# A nanobody against a Hyphomicrobium pyrophosphokinase

The target is 2-amino-4-hydroxy-6-hydroxymethyldihydropteridine pyrophosphokinase from Hyphomicrobium: MSNCIIALGSNLGDKAANIDKAIALLTEPGDVKLVDRSRNYATEPWGKTDQDWFINAAIAVTTKLAPKDLLARCKDIERRMGRVPTEKWGPRIIDLDLLVYGNVAMDDPVLVLPHPHIGARAFVLAPLMDIAPDRVIAGRRVRDMHAAIDATGVRAVD

The starting binder is a nanobody of 126 residues: EVQLVESGGGVVQPGGSLRLSCAASGFTFRGYDMYWYRQAAGIERELIASIDFDGYTSYVDSVKGRFTISRDNSENTMYLQMNSLRAEDTGLYYCAKDELPAPYSGLFSRGGELVWGQGTLVTVSS

This is the structural model for those sequences.
Amino acid sequence: MSNCIIALGSNLGDKAANIDKAIALLTEPGDVKLVDRSRNYATEPWGKTDQDWFINAAIAVTTKLAPKDLLARCKDIERRMGRVPTEKWGPRIIDLDLLVYGNVAMDDPVLVLPHPHIGARAFVLAPLMDIAPDRVIAGRRVRDMHAAIDATGVRAVD
Amino acid sequence: EVQLVESGGGVVQPGGSLRLSCAASGFTFRGYDMYWYRQAAGIERELIASIDFDGYTSYVDSVKGRFTISRDNSENTMYLQMNSLRAEDTGLYYCAKDELPAPYSGLFSRGGELVWGQGTLVTVSS
């Protein structure tokens, strides 16, 4: 039974409802158990696109699924929830990213754990402060990573 | 050095077929989602097909049923089989990959950069 952290994000439709649905789908079979859930955070879009605001959250779960099986579950949920159809490629309604799987360190072509960019994203670190502020990830404490980053444009909304 | 090299473009009549290849090197190919884009003259590049690291495929409506994306991880190569070609399919076809491996291509790569090949020209004309 491993204590895992998953990041969630949505910038389309009813964004908070999308996060709720993704968590329900993840835990419904009973082999992934929700331990803790962050507040939702509104985050400004990044990059050079004309996107709406994101809602981001993080969850702590326990599971007997192996790391690659948990990844496959997350990918299945993203695909089941779908994309918004457009003339061009439509963005995903929901993203689920596996950040941490217990104390496992992996550098596999399909899965790198802990996620190497956790410390570079305020939209990841802010929700992590709600659920694991003292967790050490790749030698860095979440609260220390959060203190070192510019969190402008990220705010709790619930 | 990361390289993506497209080949298989050419001149073909309407209704004809072409098979494009994208040979990849300098990274662990099987860990990445891969993409085909095309660019008609005077238009932005458009994503037309994708194949995930685990083989899951997606297509835009304009190519569904006519184009088939595939990958061969043992040859580090992605393919695009193009059938029933039309004049509107004329353009430069680019192979692309995310900067990061597939587990990081979702939330972390939105708005991020793609790594591009040089392109191969497909001309559909009578």

The site mixes charged and nonpolar surfaces. The binder's CDR1 loop rests on target Pro109, while CDR2 and the nearby framework meet target Arg79 and Trp89. CDR3 reaches the target strands bearing Ala7, Asp95 and Asp97, and the loop around His115. Numbering is sequential along each chain and follows no antibody scheme.

All structures and outcomes here are model predictions, and experiments might show otherwise. Each round mutates the parent sequence, meaning the best design so far, and is compared with it.

## Contacts across the binding loops

Round 1 combines R30V and L107I, and the variant is predicted to perform far better than the starting sequence. Binder Val30 lies against target Pro109, as the arginine did. At binder position 107, isoleucine trades leucine's contacts with target Ala7, Leu8 and Gly9 for Phe123, while staying against Asp95 and Asp97 and keeping a backbone hydrogen bond to the latter. Its shape may suit this recess better, although neither mutation is tested alone. Both are carried forward.

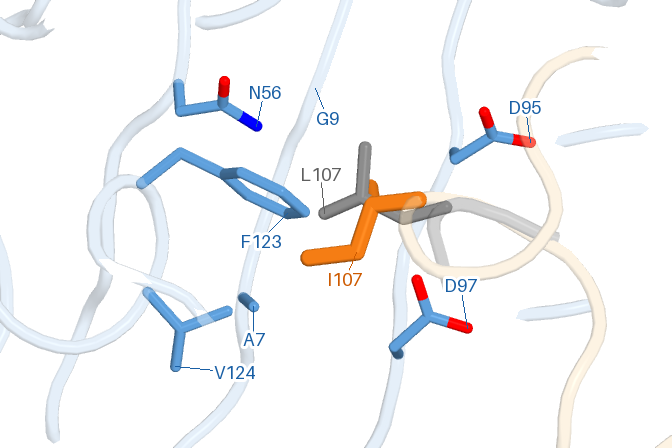
L107I near target Asp95, Asp97 and Phe123, with the old side chain gray, the new one orange and target residues blue. Dashes in these pictures mark polar contacts in a single prediction; the text counts only contacts that most of the models share.

Round 2 brings S58N and S105R, a computed improvement on the parent sequence. Neither serine nor asparagine at binder position 58 holds a steady contact here. Binder Ser105 grazes target Lys75, Arg92 and Asp97, whereas Arg105 grazes only Asp97. These contacts do not explain the gain. Both mutations are kept.

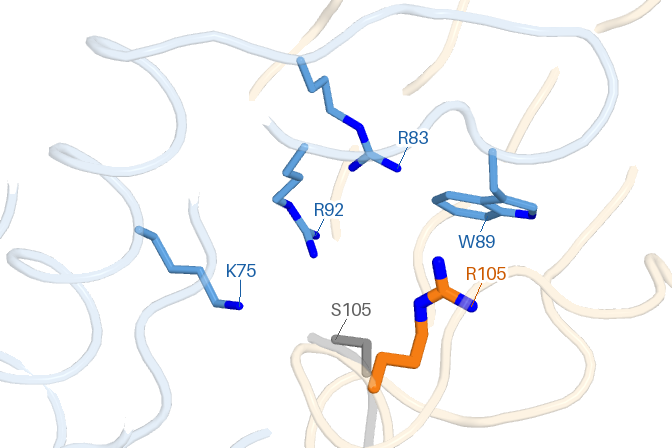
S105R beside target Lys75, Arg83, Trp89 and Arg92.

Round 3, with V30R, D52E and R105L, probably binds more tightly than the parent sequence, by prediction. The restored binder Arg30 forms a salt bridge with target Asp108, despite the like charge of Lys68 nearby. Binder Glu52, a methylene longer than aspartate, keeps the bridge to target Arg79 and also reaches Arg92. Binder Leu105 remains peripheral, and binder Asp61 gains a bridge to target Lys88. Better charge pairing plausibly accounts for the gain, and all three mutations join the parent sequence.

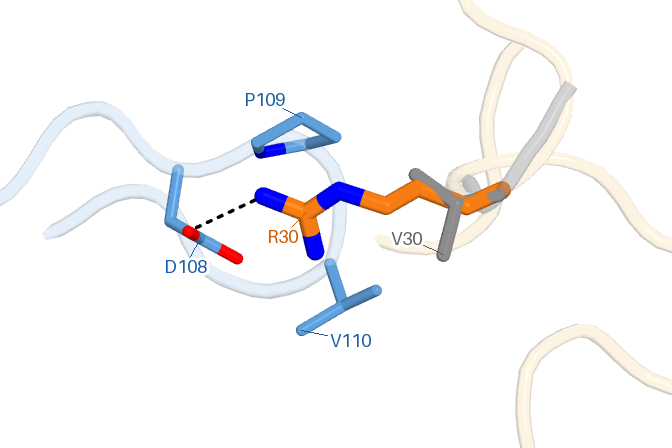
V30R beside target Asp108, Pro109 and Val110.

## Around the target's Pro109 loop

In round 4, the G31F and N58Y variant is predicted to perform far worse than the parent sequence. In the parent, binder Gly31 skims target Pro109 and Val110, and binder Asn58 now rests on target Trp89. Aromatic rings may crowd either spot, but the variant cannot be placed reliably on the target, so its contacts are unknown. Neither mutation is kept.

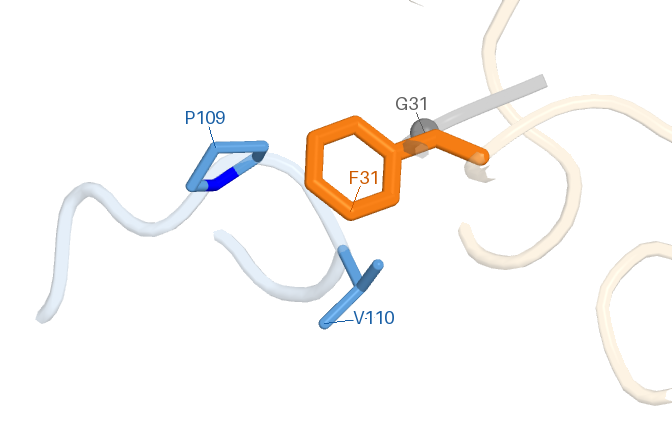
G31F beside target Pro109 and Val110.

Round 5 introduces Y56F, P103G and L105I, a large computed regression. Binder Pro103 nestles against target Pro109, Val110 and Val112, with a backbone hydrogen bond to His115. Glycine replaces these contacts with backbone bonds to target Pro109 and Val110, and may leave CDR3 too flexible. Binder Phe56 still covers target Arg79 and binder Ile105 stays marginal, but the salt bridges to target Arg92 and Lys88 disappear. The parent sequence stands.

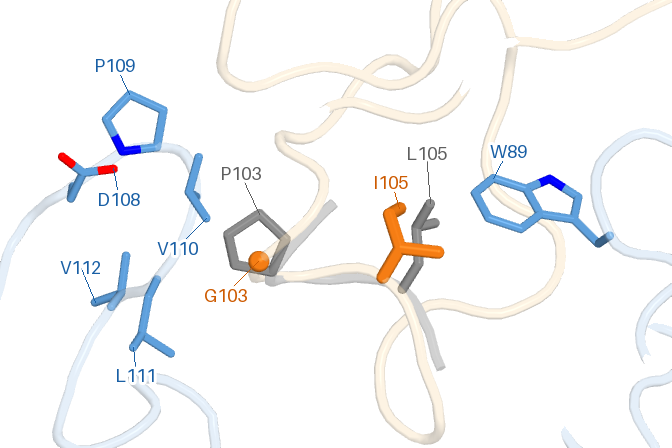
P103G and L105I with target Trp89 and the stretch from Asp108 to Val112.

Round 6, with G31N, E52D and P103Y, is expected to bind far more loosely and is set aside. No dependable pose emerges. The shorter binder Asp52 might no longer reach target Arg92, and the larger residues might crowd target Pro109 and Val110, but these ideas rest on the parent's contacts.

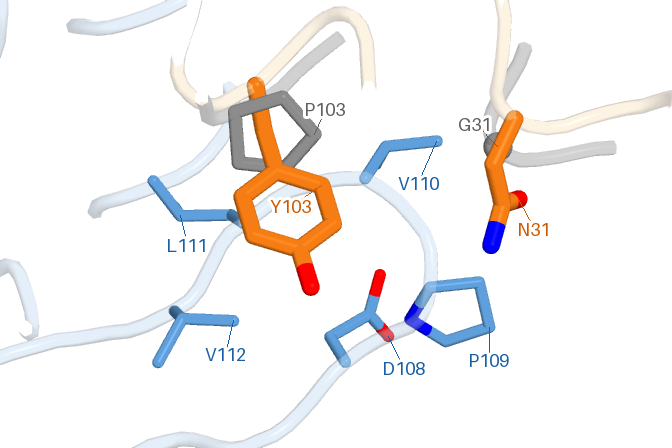
P103Y and G31N along target Asp108 to Val112.

## CDR3 and the strand bearing target Asp95 and Asp97

In round 7, the P103Y and I107M variant fares far worse than the parent sequence in the prediction. Binder Tyr103 keeps proline's partners and adds target Leu111, while binder Met107 adds target Ala7 and Leu8. The salt bridges to target Arg92 and Lys88 are lost, however, so extra bulk in CDR3 may disturb pairing elsewhere. Both mutations are dropped.

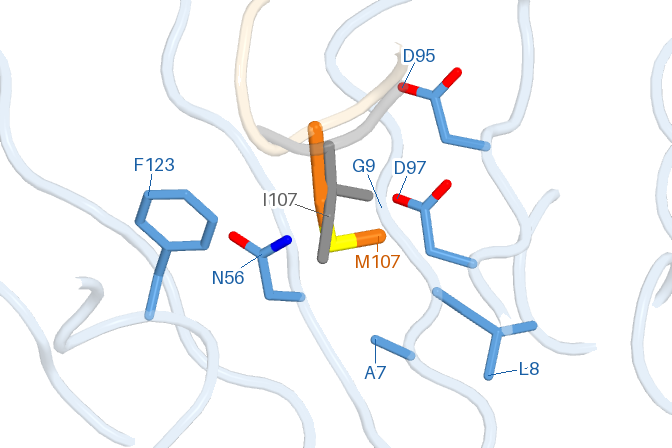
I107M among target Ala7, Leu8, Asp95, Asp97 and Phe123.

Round 8 tries Y56F, N58Q and I107L, a modelled step down that leaves the parent sequence in place. Binder Phe56 and Gln58 preserve the contacts with target Arg79 and Trp89. Binder Leu107 returns to target Ala7, Leu8 and Gly9 and leaves Phe123. The bridge to target Lys88 goes, as does binder Arg110's hydrogen bond to the backbone of target Arg92. Together with round 1, this suggests a preference for isoleucine over leucine without isolating it.

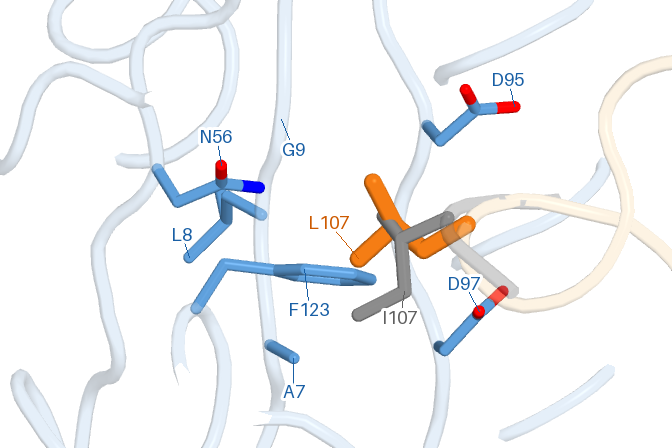
I107L among target Ala7, Leu8, Gly9, Asp97 and Phe123.

Round 9, with R30H and G106N, is predicted to be much looser than the parent sequence. Binder Gly106 hardly meets the target, whereas asparagine hydrogen-bonds to target Glu78, Arg92, Asp97 and the Leu96 backbone. Binder His30, however, gives up the salt bridge to target Asp108, and those to target Arg92 and Lys88 also vanish. The new hydrogen bonds may not repay these losses and the cost of stripping water from polar groups. Neither mutation is retained.

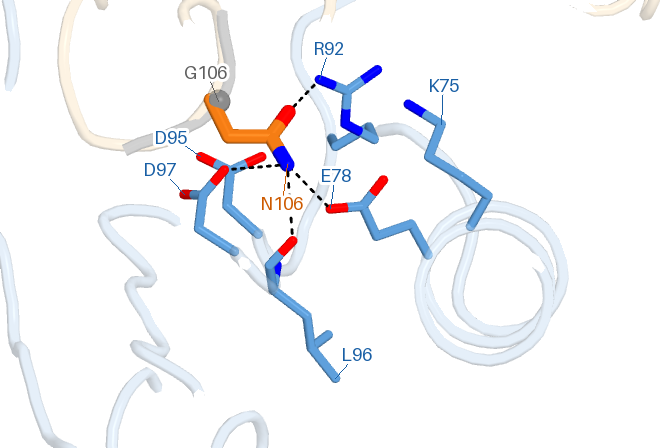
G106N among target Glu78, Arg92, Asp95, Leu96 and Asp97.

In round 10, the N58P and I107P variant is computed to perform far worse and is discarded. Binder Pro58 loses steady contact with target Trp89. Binder Pro107 touches target Phe54 and Asp95 but no longer Phe123 or Asp97. Proline has no amide hydrogen to donate, which probably explains the missing backbone bond to target Asp97.

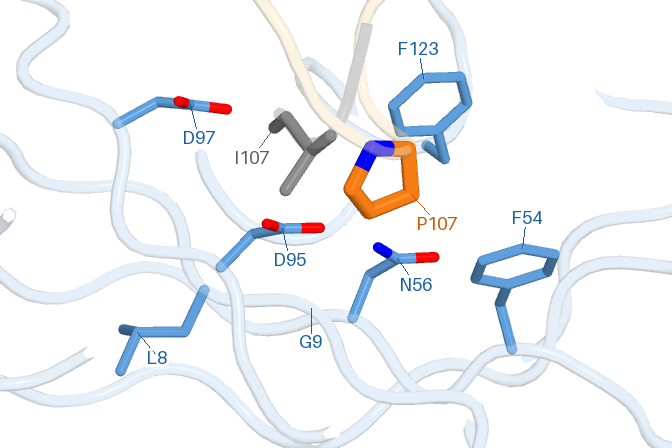
I107P among target Phe54, Asp95, Asp97 and Phe123.

## The target surface from Pro109 to Val124

Round 11 pairs G31H with N58S, a large predicted regression. Binder His31 settles on target Pro109, but the pose shifts: binder Thr28 and Arg30 leave that proline, and the bridge to target Asp108 breaks. Binder Ser58 makes no lasting contact. A side chain at position 31 may displace its CDR1 neighbours. The parent sequence is unchanged.

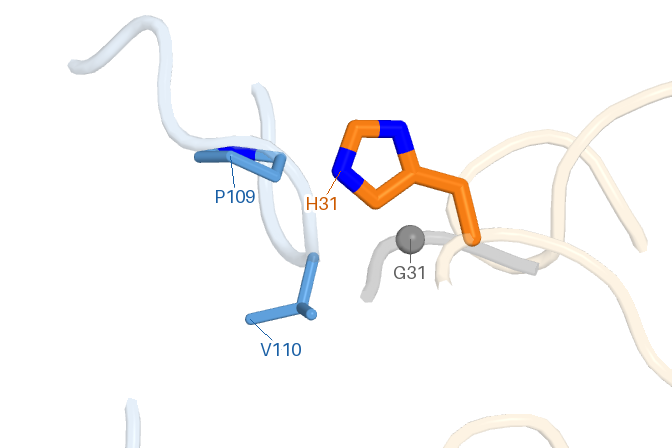
G31H next to target Pro109 and Val110.

Round 12, with P103I and Y104V, is modelled as far weaker in binding and is not adopted. Binder Ile103 keeps target Val110 and the bond to His115, but exchanges Pro109 and Val112 for Leu111. Binder Tyr104 spans target Pro116 and His117, whereas valine reaches only His117. The parent's rings may fit this loop surface better than branched chains do.

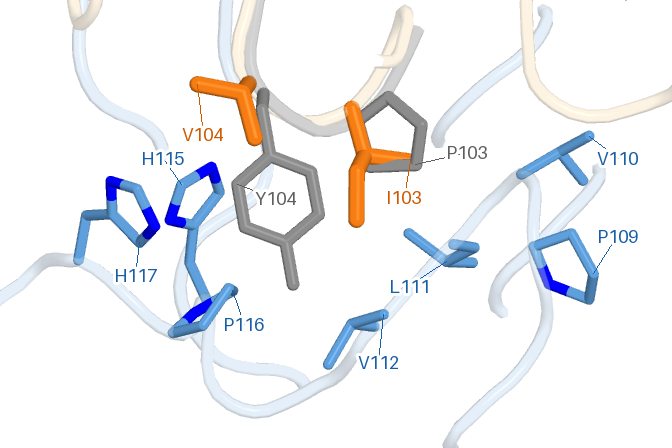
P103I and Y104V with target Pro109 to Val112 and His115 to His117.

In round 13, the N58I and F108K variant is predicted to do far worse than the parent sequence. Binder Phe108 sits among target Leu99, His115, His117, Arg121 and Val124. Lysine loses that packing and puts a positive charge near target Arg121, which is probably repulsive. The pose shifts, and binder Ile58 meets target Arg83 and Pro85 instead of Trp89. Both mutations are left behind.

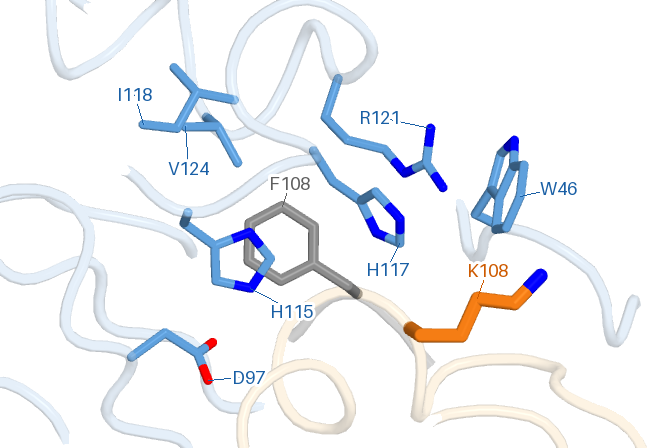
F108K among target His115, His117, Arg121 and Val124.

Round 14 joins G106N to F108A, a steep computed decline. Binder Asn106 hydrogen-bonds to target Arg92 and Asp97. Binder Ala108 lies against only target His117, with a backbone bond to Arg121, and the pose moves. No charge is introduced this time, which suggests that the aromatic bulk itself matters, although G106N may share the responsibility. The parent sequence is retained.

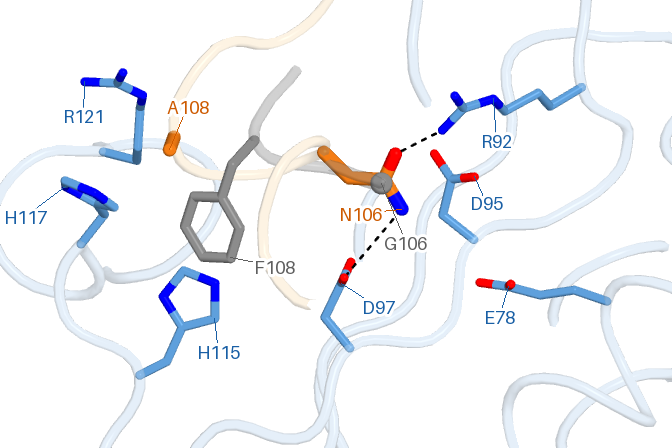
F108A and G106N with target Arg92, Asp97, His115, His117 and Arg121.

## The CDR2 acids and binder position 107

Round 15, with F53S, D54G and I107V, is expected to bind far more loosely and is rejected. In the parent, binder Phe53 lies against target Leu71, Lys75 and Val110, binder Asp54 pairs with target Arg79, and binder Ile107 reaches target Phe123. Each mutation trims an engaged side chain, but without a trustworthy pose the actual losses are unknown.

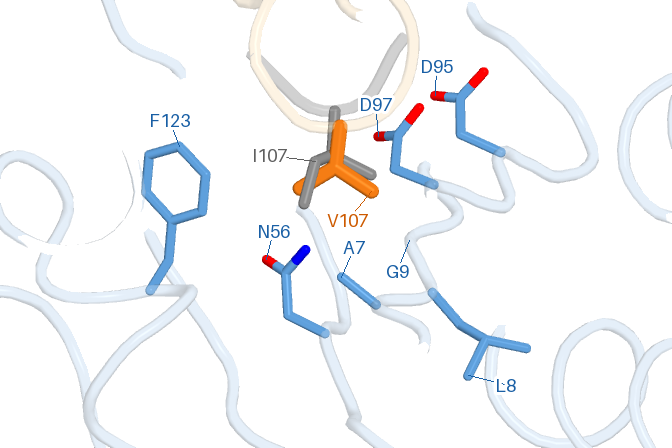
I107V near target Ala7, Asp95, Asp97 and Phe123.

In round 16, the E52R, P103L and I107Q variant is predicted to perform far worse and is not kept. Its placement is too uncertain to assign contacts. Binder Arg52 would presumably face the like charges of target Arg79 and Arg92, while the other mutations remove proline's rigidity and put a polar amide near target Phe123.

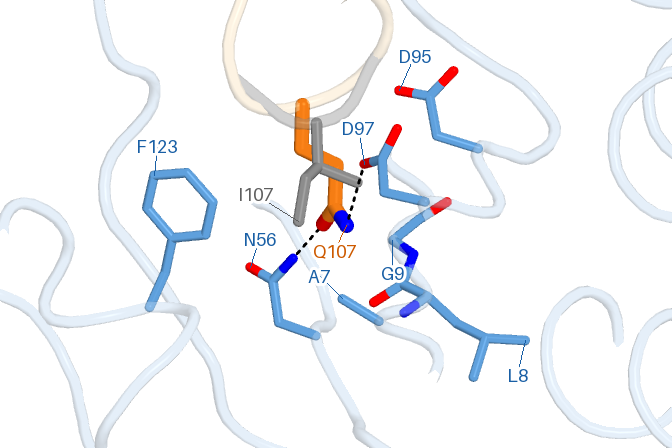
I107Q near target Gly9, Asp95, Asp97 and Phe123.

## The whole interface

The best design is the round 3 variant: EVQLVESGGGVVQPGGSLRLSCAASGFTFRGYDMYWYRQAAGIERELIASIEFDGYTNYVDSVKGRFTISRDNSENTMYLQMNSLRAEDTGLYYCAKDELPAPYLGIFSRGGELVWGQGTLVTVSS

It differs from the start by D52E, S58N, S105L and L107I, with position 30 back at arginine. It is predicted to bind far better than the start, and its interface is modelled with confidence.

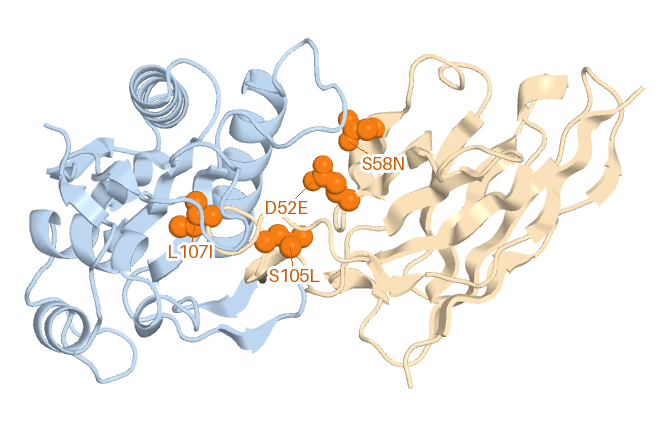
The final complex, with the target pale blue, the binder pale orange and side chains that differ from the start as orange spheres.

Because every round changes several residues, preferences at single positions are inferences. In the binder's CDR3, the predictions favor a rigid Pro103 and an aromatic Tyr104 along target Pro109 to His117. They favor binder Ile107 against target Phe123, its backbone bonded to target Asp97, and an aromatic binder Phe108 in the pocket by target His115 and Val124. Binder Arg110, never varied, pairs with target Asp95.

Around this core they favor complementary charges: binder Arg30 for target Asp108, binder Glu52 and Asp54 for the patch of target Arg79 and Arg92, and binder Asp61 for target Lys88. Binder Phe53 and Tyr56 add aromatic packing, while the contributions of binder Asn58 and Leu105 are less clear.

The predictions disfavor variants that replace binder Gly31, Gly106 or Pro103, put proline at 107, remove the ring at 108, or aim positive charge at the target's arginines. Added local contacts are no guarantee of improvement, particularly when salt bridges elsewhere are lost.